Designing a minibinder against a Bacteroidales acyltransferase

The binder covers a helical, largely hydrophobic surface near the N-terminus of the target, an acyltransferase from Bacteroidales.

Target sequence: MKHKFLLLYTWLIRSLLFFLPDMPLLMRLRGGLYGLGMMKCGKDFQVTHDANVKVLEKISVGDHVFIGNSSVLLGGGGIEIEDYVLIAPHVVIVSGNHTFFNGTFRFGESQLGKITLKKGSWIAANSTVTQGAVLPEASVLGANSLLNKAFNQSNALYGGVPAKWIKQL

Starting binder, 79 residues: SMEEIIRELAEMFGLSEEEKDKVEAAVEAAANDPDEEKFENMSEEELFQYFLDYFKKYGIKNLQLAMIAMAIFLVVMRQ

Structure prediction before any mutation:
Amino acid sequence: MKHKFLLLYTWLIRSLLFFLPDMPLLMRLRGGLYGLGMMKCGKDFQVTHDANVKVLEKISVGDHVFIGNSSVLLGGGGIEIEDYVLIAPHVVIVSGNHTFFNGTFRFGESQLGKITLKKGSWIAANSTVTQGAVLPEASVLGANSLLNKAFNQSNALYGGVPAKWIKQL
Amino acid sequence: SMEEIIRELAEMFGLSEEEKDKVEAAVEAAANDPDEEKFENMSEEELFQYFLDYFKKYGIKNLQLAMIAMAIFLVVMRQ
Repeated sequence: MKHKFLLLYTWLIRSLLFFLPDMPLLMRLRGGLYGLGMMKCGKDFQVTHDANVKVLEKISVGDHVFIGNSSVLLGGGGIEIEDYVLIAPHVVIVSGNHTFFNGTFRFGESQLGKITLKKGSWIAANSTVTQGAVLPEASVLGANSLLNKAFNQSNALYGGVPAKWIKQL
Repeated sequence: SMEEIIRELAEMFGLSEEEKDKVEAAVEAAANDPDEEKFENMSEEELFQYFLDYFKKYGIKNLQLAMIAMAIFLVVMRQ
């Protein structure tokens, strides 16, 4: 399926279901409809009414994933979200980066890098995750933080701008 | 089958039998005669308008019903 068609599909689903309240049944309906465009979609995928999830064809979600209010996921470089991942409100996840070309960033090639949010991790409110980032299993990215690289210590707290390992949980 | 998929999706959106009939006819027609080259140069707005006009020929005049038909079409074409 063409990328352009899935962008239109995503907009249609978001628009048609926007006014439905954020109750688990309705959030699972929204998640399931987004999931029809995804690489992989597990059970109990819950999406809040005003989340914005784009480039579905490069996004995989596992079981029991939750995407909180006003969060934005742009899957251009790939996003893998494993089971039980909690995405809090106002989170930005962008798997691409703009590059400088002919004096501007507007039309440069994207620097893509797959993002992996491992099983049971939590991205806390108002945080940003950029291309190539990995949040390890059972780990937390603290609120208002920038995760811009791959980490490998599970069950840990990460935070800051840019994020660093803070402590073992 | 395609017909079964279209009607099941239409049922999920709560469409009446009359609405399901229109959507099925429109989506099947669009799916059996796609010309992907014409879409390559269209913006998202042009694609949306194209499908609005297309579905109008099948009695789909309500915007919400047209949007549902578009969503069903796009899912069917993914299969």

All structures and binding outcomes here come from computation, not experiment. Each candidate makes two binder substitutions in the current lead, initially the starting design, and is compared with it.

1. What follows from changing asparagine 41 to tyrosine and arginine 78 to glutamate? Prediction: affinity is about unchanged. Arg78 hydrogen-bonds to the backbone of target Leu36 and Met38, whereas Glu78 forms a salt bridge with target Lys2, perhaps an even trade. Tyr41 finds no steady contact. Neither substitution is kept.

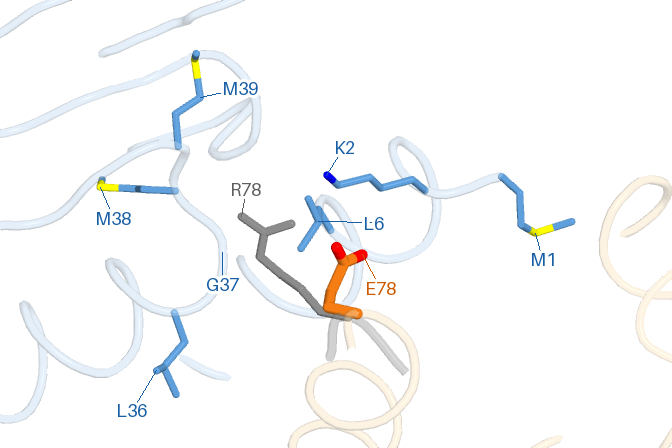
Arginine 78 to glutamate near target Lys2, Leu36 and Met38, with the old side chain gray, the new orange and the target blue. Only one of the repeated predictions is pictured each time, with dashes for its possible hydrogen bonds; the description keeps to bonds found in a majority of the models.

2. How about glutamate 40 to aspartate with isoleucine 68 to valine? Prediction: the candidate comes out behind. In the current lead, the Glu40 backbone hydrogen-bonds to target Lys4 and Ile68 rests against target Leu16. Both side chains shorten, which may loosen the fit, but no reliable pose emerges to show it.

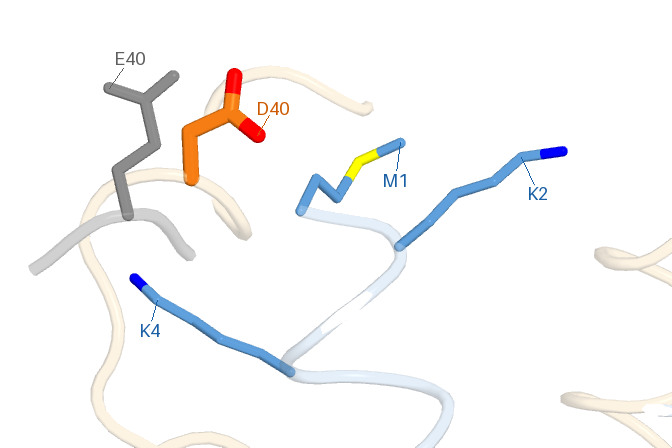
Glutamate 40 to aspartate, with target Met1, Lys2 and Lys4.

3. Suppose we change glutamate 44 to methionine and alanine 71 to tryptophan? Prediction: affinity falls sharply. Glu44 only grazes the target, but Ala71 sits against target Tyr9 and Leu12, where an indole ring may not fit. The candidate's placement is uncertain, so crowding remains an inference.

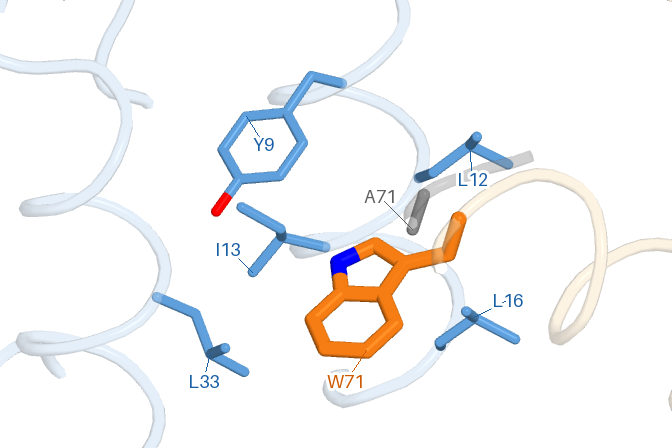
Alanine 71 to tryptophan, with target Tyr9, Leu12 and Ile13.

4. What about isoleucine 5 to arginine and valine 75 to leucine? Prediction: affinity rises, and this becomes the current lead. Position 5 makes no steady target contact in either form. Leu75 keeps valine's partners, target Tyr9 and Leu36, and its extra carbon may fill the space between them better, though the substitutions are not tested apart.

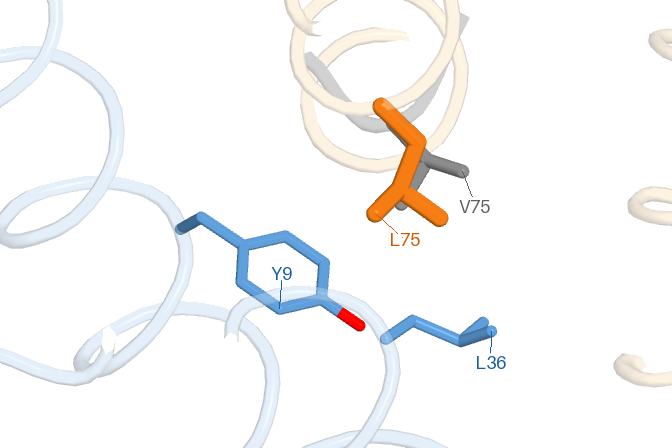
Valine 75 to leucine, with target Tyr9 and Leu36.

5. Where do alanine 31 to histidine and tyrosine 58 to glutamine take us? Prediction: far behind the current lead. Neither original residue steadily touches the target, and the candidate cannot be placed with confidence. Contacts do not explain this; the binder's own fold may be disturbed.

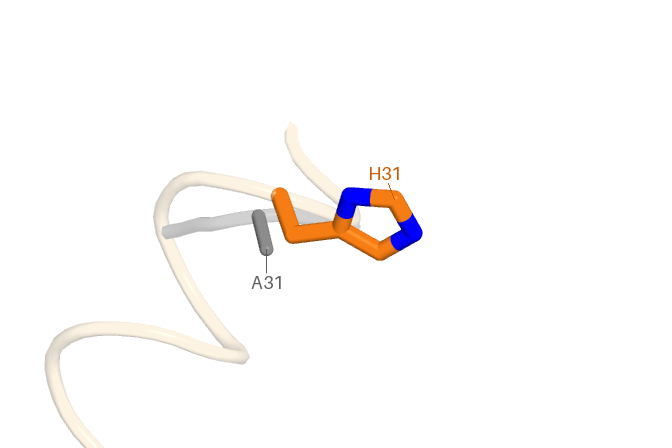
Alanine 31 to histidine, laid onto the earlier pose, with no target residue close enough to draw.

6. What happens with glutamate 40 to histidine and leucine 75 to phenylalanine? Prediction: the pair is expected to hurt badly. Glu40 touches target Met1 and Lys4, while Leu75 lies against target Tyr9 and Leu36. A rigid ring might suit either site poorly, but without a trustworthy pose the blame cannot be divided.

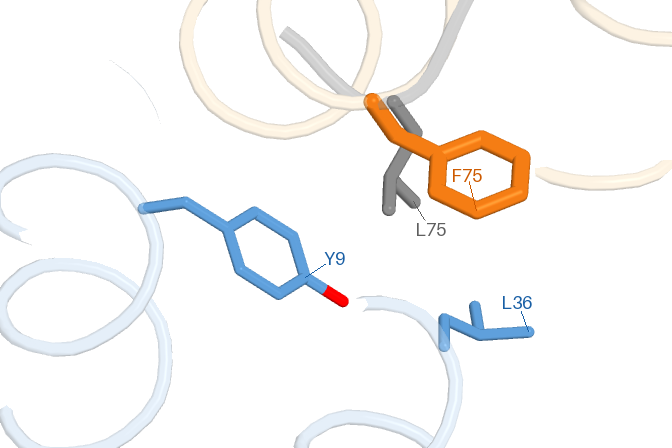
Leucine 75 to phenylalanine, with target Tyr9 and Leu36.

7. And methionine 70 to tryptophan with alanine 71 to leucine? Prediction: the candidate scores far below the current lead. Met70 brushes target Leu12, and Ala71 contacts target Tyr9. No dependable pose results. As in candidate 3, added bulk at 71 may hold the helices apart, although Trp70 could also be responsible.

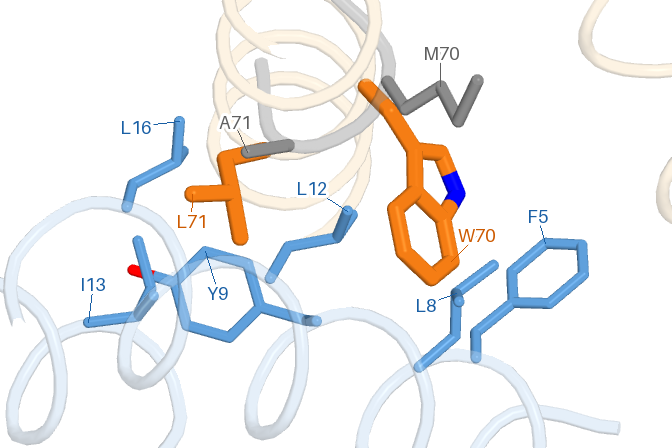
Methionine 70 to tryptophan and alanine 71 to leucine, laid onto the earlier pose, with target Leu8, Tyr9 and Leu12.

8. What comes of proline 34 to valine and arginine 78 to alanine? Prediction: affinity rises substantially, and both substitutions carry forward. Position 78 gives up hydrogen bonds to the backbone of target residues 36 to 38 and instead nestles against target Leu6. Binder Glu40 gains a hydrogen bond to the target Met1 backbone, and binder Ala71 regains target Leu12. A small side chain may let the helix settle closer, though Val34, in a loop without steady target contact, could contribute indirectly.

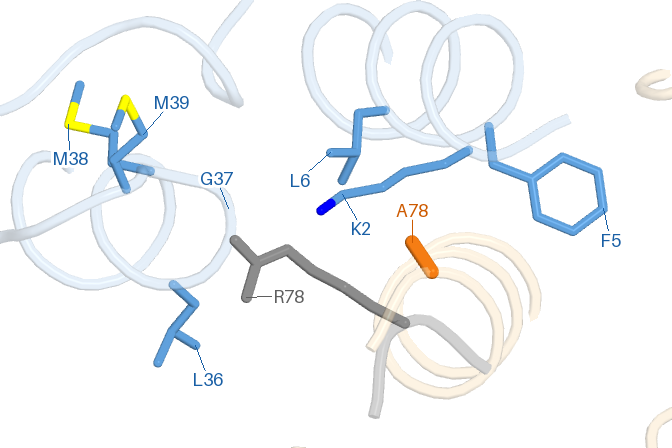
Arginine 78 to alanine, with target Leu6, Leu36, Gly37 and Met38.

9. How do leucine 9 to isoleucine and leucine 47 to methionine fare? Prediction: level with the current lead, which stays. Ile9 packs against target Leu36, which leucine only skims, and Met47 adds target Leu8 to its neighbors Lys4 and Phe5. These gains may be offset elsewhere: binder Glu40 loses its bond to target Met1, and binder Phe73 leaves target Phe5.

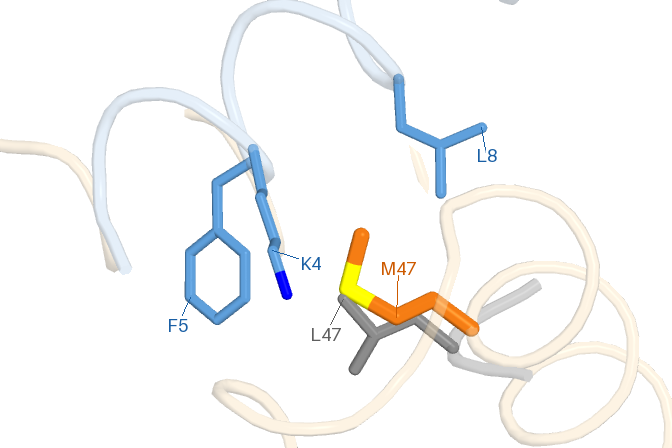
Leucine 47 to methionine, with target Lys4, Phe5 and Leu8.

10. What if we change glutamate 40 to glutamine and methionine 42 to glutamate? Prediction: affinity falls. Both positions keep their backbone hydrogen bonds to target Lys4, but Gln40 loses glutamate's packing and hydrogen bond with target Met1. An acidic side chain may suit the target's N-terminus better, though Glu42 could share the cost.

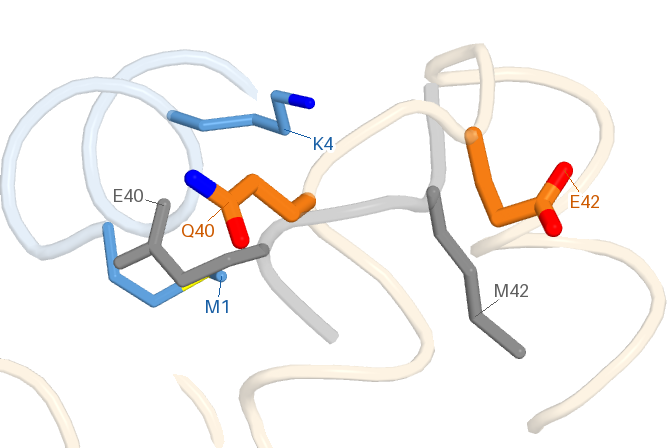
Glutamate 40 to glutamine and methionine 42 to glutamate, with target Met1 and Lys4.

11. What is the effect of glutamate 8 to lysine with glutamate 44 to glutamine? Prediction: essentially no change, so neither is kept. Position 8 has no steady target partner with either charge. Position 44 swaps packing against target Leu7 for a hydrogen bond to the target Lys4 backbone, apparently of similar worth.

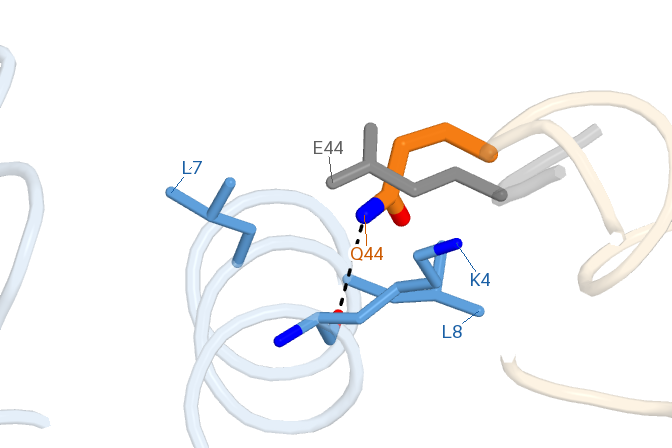
Glutamate 44 to glutamine, with target Lys4, Leu7 and Leu8.

12. How about glutamine 64 to glutamate and alanine 78 to glutamate? Prediction: the candidate comes out far behind. Position 64 still grazes target Leu16, and 78 still meets target Leu6. Charges beside leucines may be costly to strip of water. This fits candidate 1, where Glu78 merely replaces another long, charged residue.

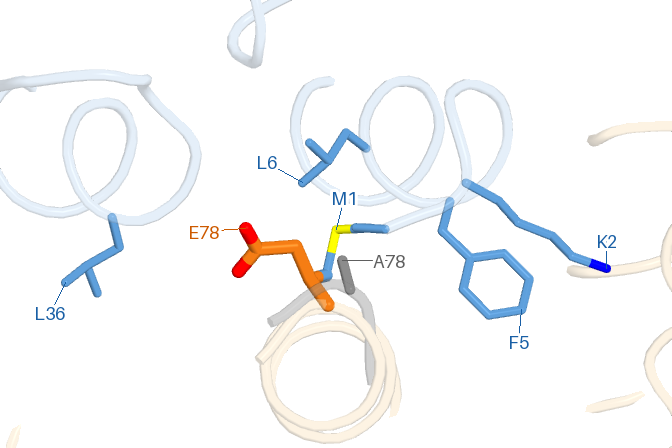
Alanine 78 to glutamate, with target Lys2, Phe5 and Leu6.

13. Suppose we change leucine 75 to histidine and alanine 78 to leucine? Prediction: affinity drops steeply. His75 keeps target Leu36 but loses Tyr9. Leu78 reaches target Lys2 and Phe5 as well as Leu6, yet binder Gln79 loses its hydrogen bond to the target Leu36 backbone. Polarity at 75, bulk at 78, or both may unseat the helix.

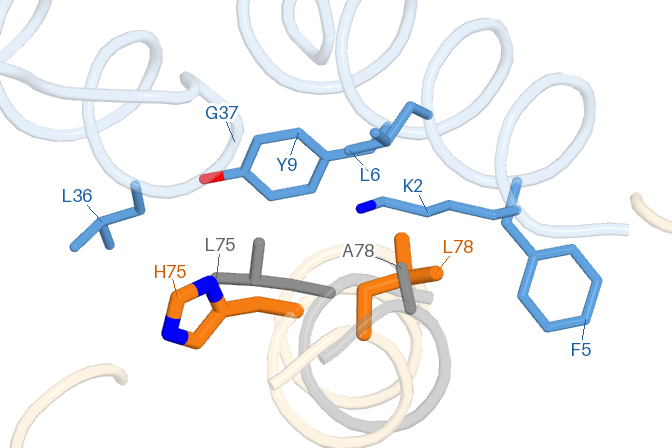
Alanine 78 to leucine and leucine 75 to histidine, with target Phe5, Leu6, Tyr9 and Leu36.

14. What follows from leucine 9 to isoleucine with glutamate 11 to serine? Prediction: the candidate scores above the current lead and replaces it. Ile9 again firms up the contact with target Leu36, while position 11 has no steady contact before or after. Binder Met12 gains target Gly32, and binder Phe13 gains target Leu16. The first helix may seat better, but since Ile9 also appears in the neutral candidate 9, it cannot take sole credit.

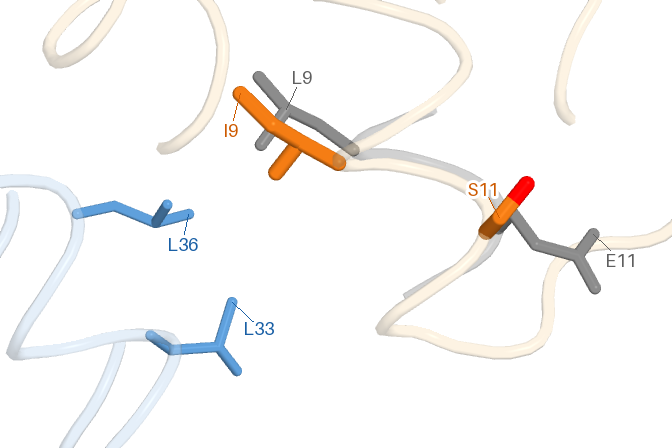
Leucine 9 to isoleucine and glutamate 11 to serine, with target Leu33 and Leu36.

15. And methionine 12 to phenylalanine with alanine 78 to aspartate? Prediction: these are expected to hurt greatly. Flexible Met12 spans target Leu29, Gly32, Leu33 and Leu36; the stiffer Phe12 keeps only the last two. Asp78 retains target Lys2 and Leu6 but again puts charge beside a leucine. Either could account for the loss.

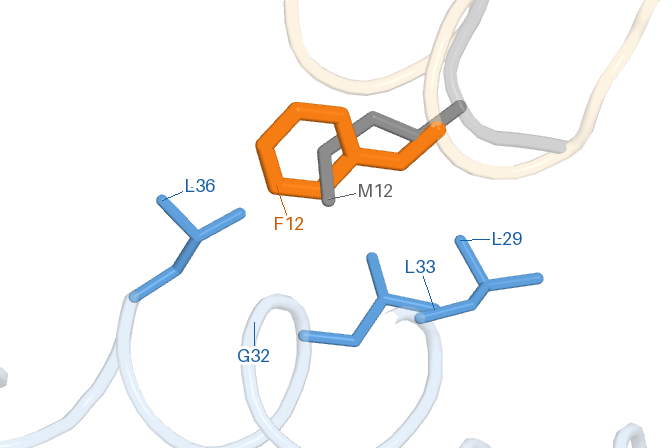
Methionine 12 to phenylalanine, with target Leu29, Gly32, Leu33 and Leu36.

16. What happens with leucine 47 to methionine and alanine 71 to glutamine? Prediction: affinity falls a long way. Met47 again adds target Leu8. Gln71 keeps alanine's partners, target Tyr9 and Leu12, but binder Ile9 loses target Leu36 and binder Met12 loses target Gly32 and Leu33. Since Met47 appears tolerated in candidate 9, the larger, polar Gln71 is the likelier cause.

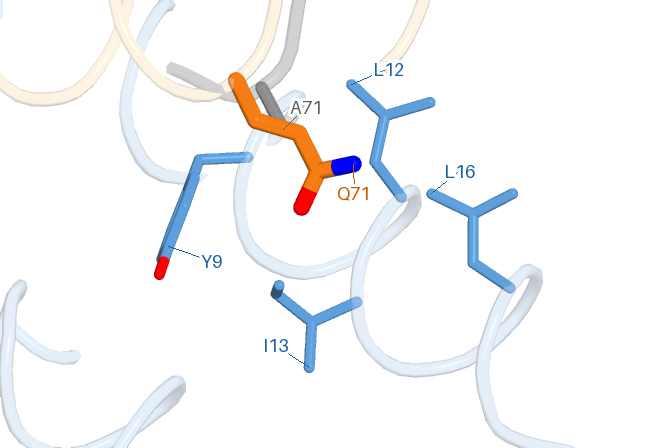
Alanine 71 to glutamine, with target Tyr9, Leu12, Ile13 and Leu16.

The best design is candidate 14, which has a confidently modelled interface and is predicted to bind far better than the start. It carries Arg5, Ile9, Ser11, Val34, Leu75 and Ala78.

Final sequence: SMEERIREIASMFGLSEEEKDKVEAAVEAAANDVDEEKFENMSEEELFQYFLDYFKKYGIKNLQLAMIAMAIFLLVMAQ

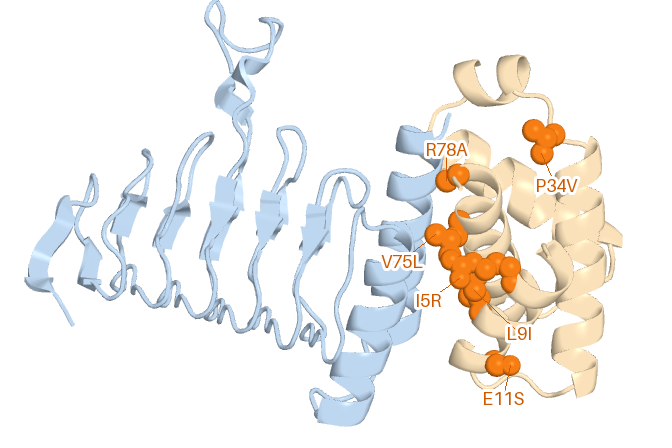
The final complex, with the target pale blue, the binder pale orange and side chains that differ from the start as orange spheres.

What does this target want from a binder? The predictions favor a close, hydrophobic fit along the binder's last helix: Met67 and Ile68 against target Leu16, Leu74 against target Phe5, Leu8 and Tyr9, leucine at 75 between target Tyr9 and Leu36, and small alanines at 71 and 78. Binder Ile9, Met12 and Phe13 cover the patch around target Leu33 and Leu36, while binder Leu47 and Phe48 bring further nonpolar packing to the target's first helix. At the polar edge, the predictions favor glutamate at 40 beside target Met1, with binder backbone hydrogen bonds to target Lys4.

Because substitutions come in pairs, the warnings are inferences. The predictions disfavor anything larger than alanine at 71, charge or bulk at 78, rings at 12 or 75, and replacing Glu40. They also suggest caution at positions such as 31 and 58, which may matter without touching the target.